Student: Which surface does this nanobody cover on its target, a methyltransferase domain-containing protein from Pseudomonadota?

The target is: MAHQGDENMSNHTNVNFLETGNDETERLALEECIKRQRFDQRVSVLVIPAGRCELAIKFARLGAQVVAADLASWRSEVDGRILANGQHDNITYLEGSVSHFPENPPGEPFDIIVIRRGLCHMPYEQARRAVRQLLLNLKIGGRLYVSILGLHSELSDHYADTEVPVEQRFAKLSPALIKKYGITGEVCLYTERNLFMLLLDAGASVLRTLTTTHGNVKAVAVRV

The starting binder is: DVQLVESGGGLVQPGGSLRLSCAYSGSVSGIFYVDWYRQAPGKERELVAGISKSYVSGADSTNYADSVKGRFTISRDSAKNTVYLQMNSLKPEDTAVYYCNARRLAGGRFQNYWGQGTQVTVSS

Predicted complex (target, then binder):
Amino acid sequence: MAHQGDENMSNHTNVNFLETGNDETERLALEECIKRQRFDQRVSVLVIPAGRCELAIKFARLGAQVVAADLASWRSEVDGRILANGQHDNITYLEGSVSHFPENPPGEPFDIIVIRRGLCHMPYEQARRAVRQLLLNLKIGGRLYVSILGLHSELSDHYADTEVPVEQRFAKLSPALIKKYGITGEVCLYTERNLFMLLLDAGASVLRTLTTTHGNVKAVAVRV
Amino acid sequence: DVQLVESGGGLVQPGGSLRLSCAYSGSVSGIFYVDWYRQAPGKERELVAGISKSYVSGADSTNYADSVKGRFTISRDSAKNTVYLQMNSLKPEDTAVYYCNARRLAGGRFQNYWGQGTQVTVSS
């Protein structure tokens, strides 16, 4: 069987306008980083997957110590980008994915964990277990920021599992959208309620959820 | 403090081989990976190969730039605190100063150390 999920778990596909951008949750995460540094503590941040490292670079510019985790196959390109941005001292690339993350990564426990998209590339129950494992690396009182592909977005056009409960929702996008975005494997598309329950059931306290104008679903949570 | 000393550079004809060494010493506990970078004249420094300990298996995990895959091999002798870069099938575009870089985590802070570099020249 082909490993369709490995390439799709990374933020190296061209879906940035659907997932991220200069949005409220990323700004809140950066503001939280600033607040925590007021106590002469260096803030420890995990960004997973690393993607193009734009967010990791923003955290590093604030003085944070950042771990950017992604597949080993992307390390050369991403480390080159980190070095080119003058952040080699503040950002470390770590081999890991939301489904296979090291138990004791460098930089743990983290103050802030940011998860971008990768959770939609696995069935709901697997995503819940992945979040639970990542919470073990987060400080008590640490914050988790999640962005995920939304059910109420253009991605639902001809999506077979639109009416399927989230626990059983895992299907390919339409051929047109596969071509447009390069997402070749199955995805689980989320509503706000789906993400809220995922985080709650994983053991986090959920502070807020929102859906962007492009249909991405986002949340802020805390380890208690 | 970590000190890095590169050696093994030199002049070689296309198709030839060289083996670079990076000996690291000092406060070496907490080093979690060691990389080779290179910088050609007028170009930015780029990652060539890296070696780290896998947190899952405990074995070494290696990574290579696309331009060197299949030709270069990175390895580590932990008893000697030395990382090697075996460079085979060398091409003129491999001409550069090669730098060793070590990453250390100590006291919750990442530390980044560079060697002085060693020149590799590939020409006929």

Tutor: It spans a helical stretch with the target's R75, L83 and H88, strands carrying Q65, T92 and L94, and a loop containing P102 and P106. Numbering is sequential along each chain, not by an antibody scheme. All structures and binding changes here come from computer prediction, not laboratory measurement.

Student: What does D35E/Y55F/G108V do to the binder?

Tutor: It is predicted to impair binding. Originally, D35 in CDR1 forms a salt bridge with the target's R75, Y55 in CDR2 rests on L94, P102 and P106, and the backbone of G108 in CDR3 hydrogen-bonds to Q65. The mutant has no reliable pose, and no single edit can be blamed.

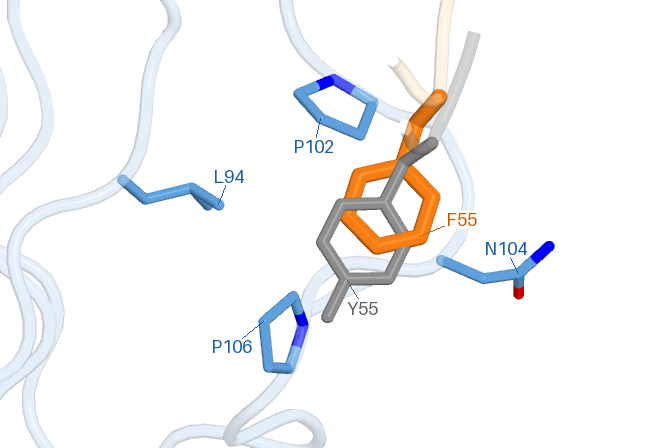
Y55F is shown near the target's L94, P102 and P106, with the old side chain gray, the new one orange and target residues blue. These views use one predicted model apiece and draw its polar contacts as dashes; a bond that most other predictions lack is treated as absent in the text.

Student: And Y55Q alone?

Tutor: This edit is predicted to diminish binding. Its placement is uncertain, but polar glutamine plausibly suits the target's greasy leucine and prolines less than tyrosine does.

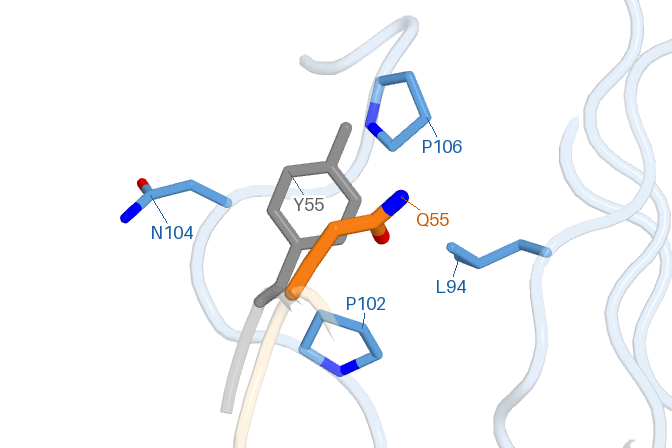
Y55Q is shown with the target's L94, P102 and P106.

Student: What about F32W, in CDR1?

Tutor: Binding is predicted to be impaired. The binder's F32 lies against the target's T92 and P106. Tryptophan may be too bulky there, though no dependable pose confirms that.

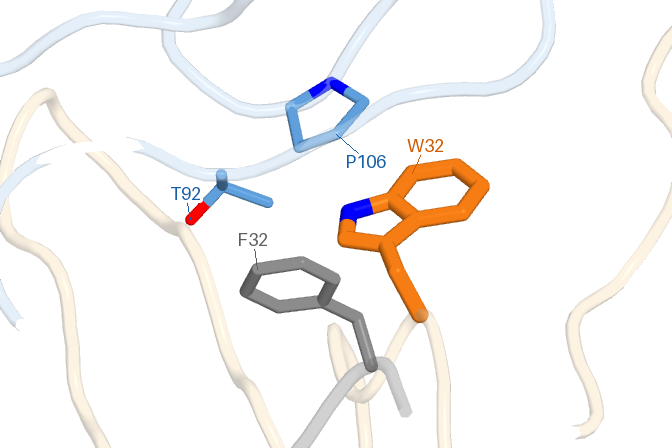
F32W appears beside the target's T92 and P106.

Student: How does G50D fare?

Tutor: It is predicted to diminish binding. G50, in CDR2, only grazes the target's R75. An acid might pair with that arginine, but the complex becomes uncertain, perhaps because there is little room for a side chain.

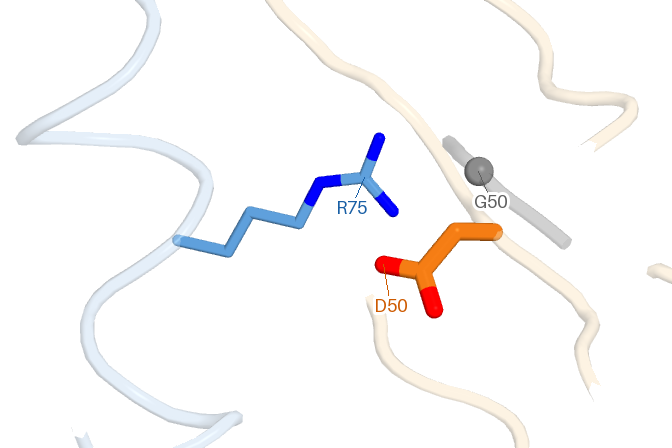
G50D is drawn with the target's R75.

Student: What happens with Y33K/I51L/R109K?

Tutor: Together they are predicted to impair binding. Beforehand, the binder's Y33 leans on the target's R75, I51 brushes it, and R109 sits near the like-charged R42. Without a trustworthy new pose, their effects stay unresolved.

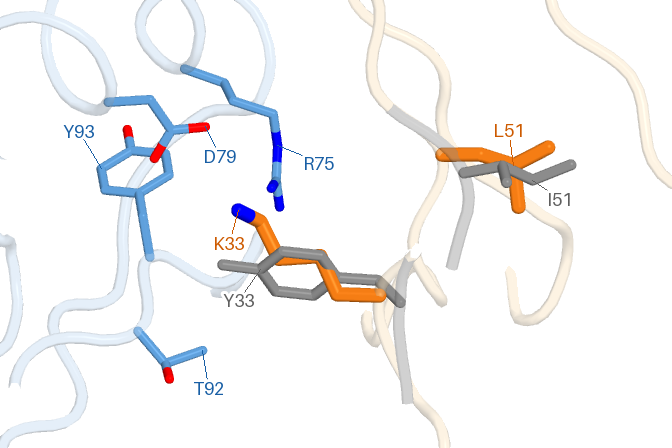
Y33K and I51L are shown near the target's R75, D79, T92 and Y93.

Student: And F32L/D35N/R103K?

Tutor: This mutant is predicted to diminish binding, and its pose is unsettled. It shrinks position 32 and removes the charge facing the target's R75. It also replaces R103 in CDR3, which hydrogen-bonds to the target's H88, I91 and T92. Lysine has fewer donors for such a network, but any of the edits could matter.

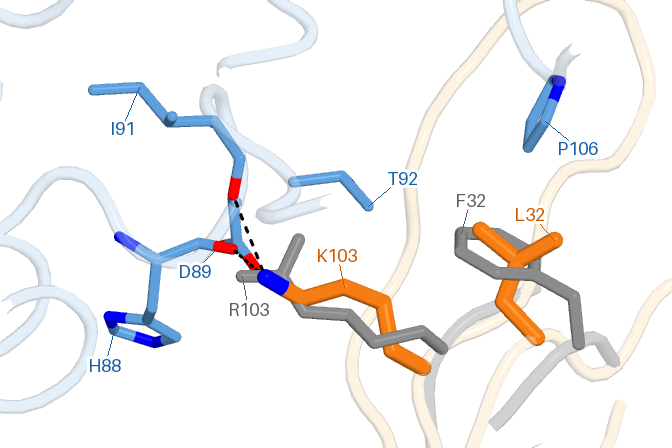
R103K and F32L appear with the target's H88, I91, T92 and P106.

Student: What comes of F32M/Y33Q/F110W?

Tutor: The trio is predicted to impair binding. It changes both CDR1 rings and enlarges F110 in CDR3, which nestles among the target's Q65, V67, T92 and P106. No credible pose emerges to show which change matters.

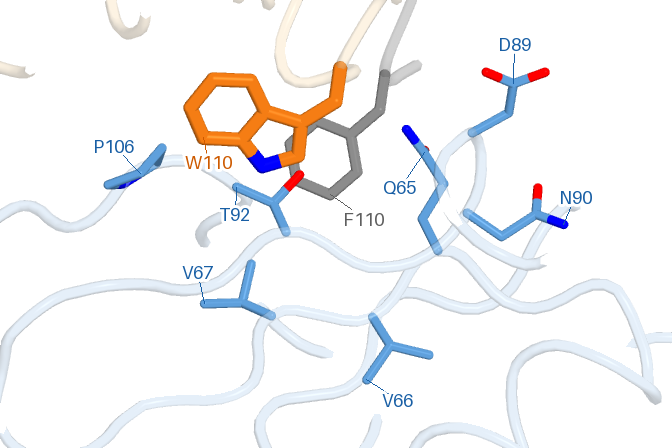
F110W is shown among the target's Q65, V67, T92 and P106.

Student: What does Y33K do by itself?

Tutor: Alone, it is predicted to diminish binding. A positive charge replaces the ring next to the target's R75. Repulsion is a reasonable guess, though the mutant cannot be placed reliably.

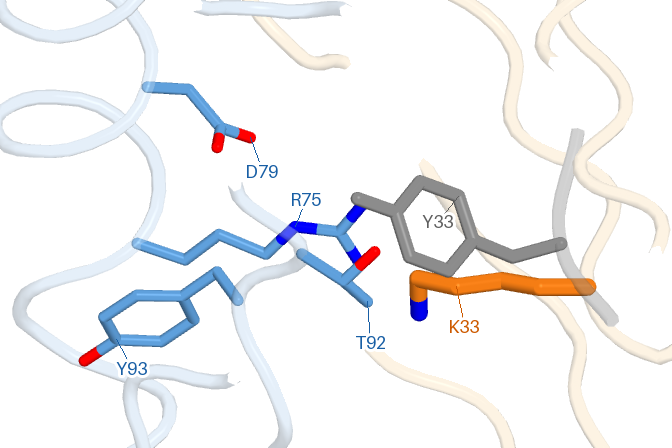
Y33K is drawn near the target's R75, D79, T92 and Y93.

Student: And Y33W/I51Q/N112D?

Tutor: Binding is predicted to be impaired, with the pose in doubt. Two edits border the target's R75, while N112 in CDR3 originally hydrogen-bonds to H88 and D89. An aspartate might repel D89, but that edit is not isolated.

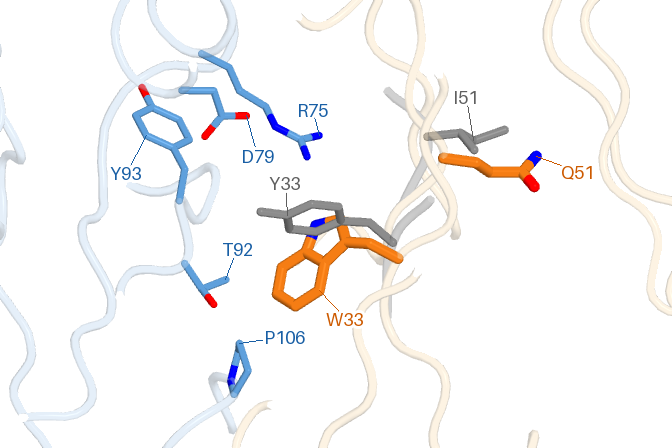
Y33W and I51Q appear near the target's R75, D79, T92 and Y93.

Student: How about L105W, in CDR3?

Tutor: It is predicted to boost binding greatly, making this the best design so far. Leucine touches the target's P106, whereas tryptophan covers both P106 and G107. A broad, flat ring probably suits the proline and the exposed backbone of glycine. The gain comes despite losing the hydrogen bond from the binder's G108 backbone to the target's Q65.

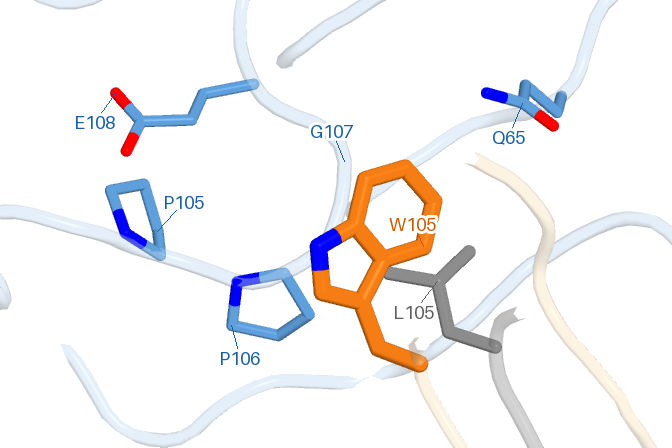
L105W is shown against the target's P105, P106 and G107.

Student: With W105 kept, what does F32I/Y55M/V56I do?

Tutor: It is predicted to improve binding, and all three edits carry forward. The binder's I32 keeps the target's P106 but leaves T92, which the binder's Y33 picks up. Y55 by now touches only P102, while M55 reaches P106 too. I56, like valine, rests on H100. Meanwhile, the binder's Y33 and N63 lose hydrogen bonds to the target's backbone. Flexible, nonpolar methionine may fit the prolines well, but the credit is shared.

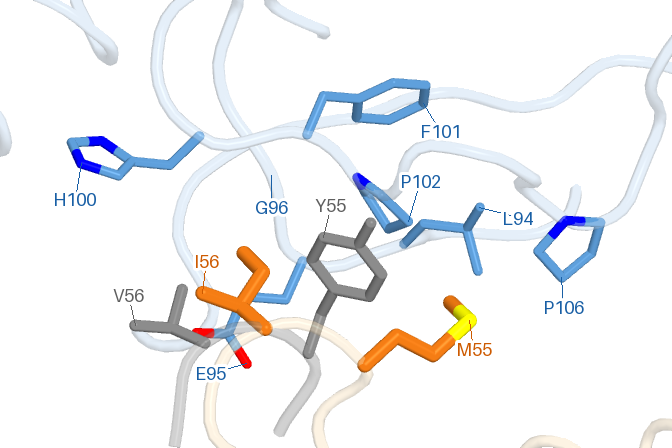
Y55M and V56I are drawn with the target's L94, H100, P102 and P106.

Student: What about adding V28T/Y33S/Q111E?

Tutor: These edits are predicted to boost binding, giving a new best design so far. Positions 28 and 111 make no lasting target contact before or after. Y33 lies on the target's R75 and T92, whereas serine barely reaches R75. In CDR2, S54 gains packing and a hydrogen bond with the target's E95, and M55 pairs backbone to backbone with E95 while leaving P106. Removing the ring may let CDR2 settle against that strand, though Y33S is never tested alone.

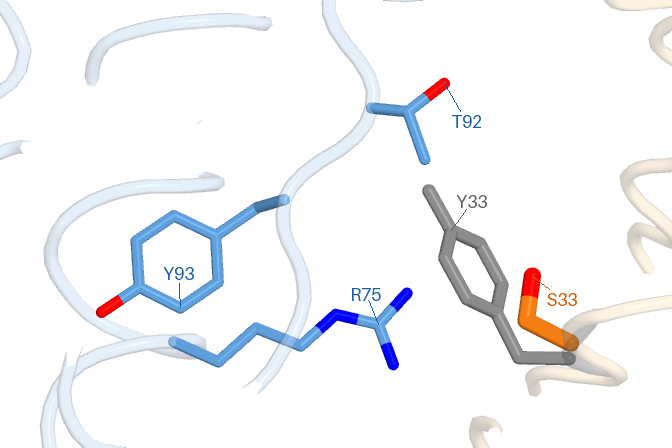
Y33S appears beside the target's R75, T92 and Y93.

Student: How does I56N/W105V/F110Y compare with that design?

Tutor: It is predicted to impair binding sharply. The binder's I56 covers the target's E95, G96, S97 and H100; asparagine keeps G96 and H100 and adds backbone hydrogen bonds. V105 loses P106 and hardly touches G107. Y110 hydrogen-bonds to S44, Q65 and G107 but gives up T92 and P106. The new polar bonds apparently cannot repay the lost packing.

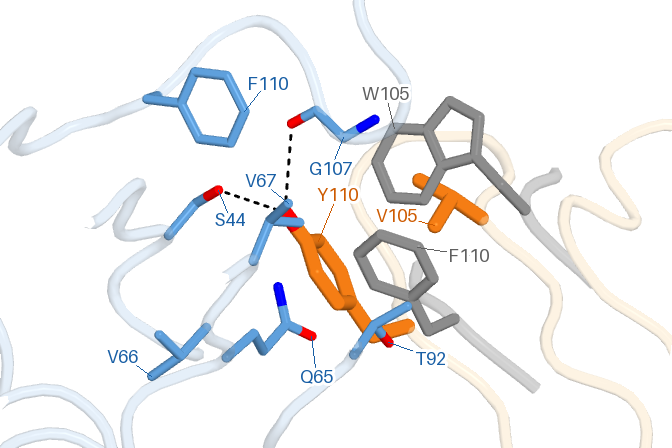
F110Y and W105V are shown with the target's S44, Q65, V67, T92 and G107.

Student: And S33H/K53L/N101R?

Tutor: Binding is predicted to be greatly diminished. H33 meets the target's H88, L53 loses lysine's faint touch on L94, and R101 trades a hydrogen bond to H88 for a salt bridge with D89. The binder shifts, breaking its D35 bridge to R75 and its Y37 contacts with D79. Those losses may outweigh the new bridge.

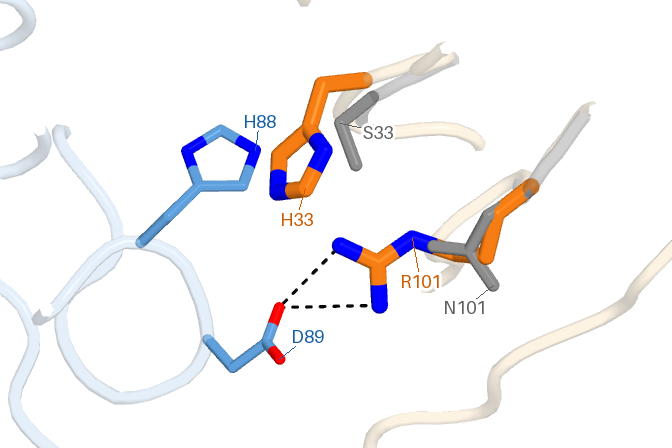
N101R and S33H are shown near the target's H88 and D89, with the old binder laid onto the new pose.

Student: What does S52R/M55Y/W105Y give?

Tutor: It is predicted to impair binding severely, leaving no reliable pose. Arginine replaces a serine near the target's R75 and L94, and W105's ring shrinks. Tyrosine also replaces M55, which by now fits among the target's L94, G96, F101 and P102. Repulsion, crowding or lost coverage could each contribute.

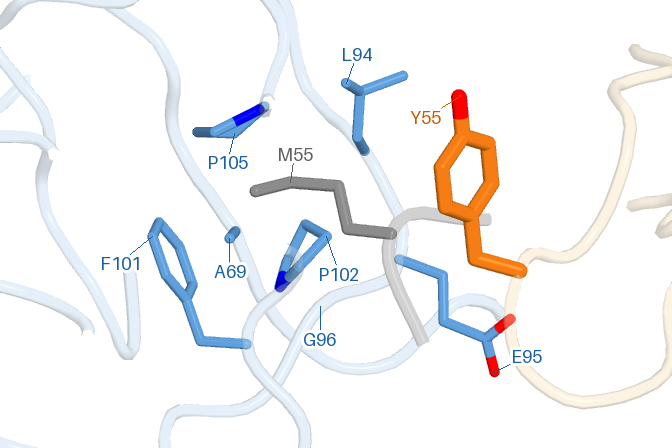
M55Y appears among the target's L94, G96, F101 and P102, with the mutant laid onto the earlier design's pose.

Student: What about F110N?

Tutor: This single edit is predicted to diminish binding greatly. Phenylalanine contacts the target's Q65, V67, T92, P106 and G107. Asparagine instead hydrogen-bonds to T92 and the D89 backbone, and contacts elsewhere rearrange, with the binder's N101 losing H88. The site seems to need the ring's nonpolar bulk.

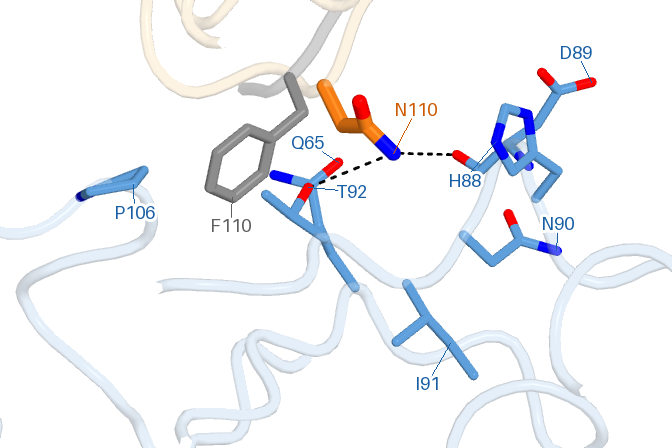
F110N is drawn with the target's Q65, D89, T92 and P106.

Student: Which design is best overall?

Tutor: The one carrying V28T/F32I/Y33S/Y55M/V56I/L105W/Q111E. It is predicted to improve binding greatly over the start, and its modelled interface is confident.

Its sequence is: DVQLVESGGGLVQPGGSLRLSCAYSGSTSGIISVDWYRQAPGKERELVAGISKSMISGADSTNYADSVKGRFTISRDSAKNTVYLQMNSLKPEDTAVYYCNARRWAGGRFENYWGQGTQVTVSS

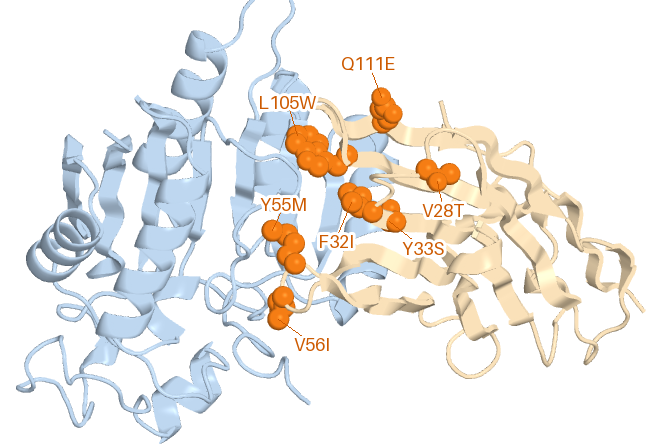
The whole final complex shows the target in pale blue, the binder in pale orange and the changed side chains as orange spheres.

Student: So what does this target want from a binder?

Tutor: The predictions favor nonpolar coverage of its proline-rich loop and neighboring strands. Single edits support the binder's W105 over the target's P106 and G107, and F110 beside V67 and T92. Combined edits support aliphatic I32, M55 and I56 along the target's L94, P106, P102 and H100, with a small residue at 33.

The favored design also keeps polar partners: the binder's D35 for the target's R75, Y37 for D79, S54 for E95, and N101, R103 and N112 around H88, although none is tested alone. The predictions argue against tryptophan at 32, lysine at 33, aspartate at 50 and glutamine at 55, and against trading the packing at 110 for hydrogen bonds.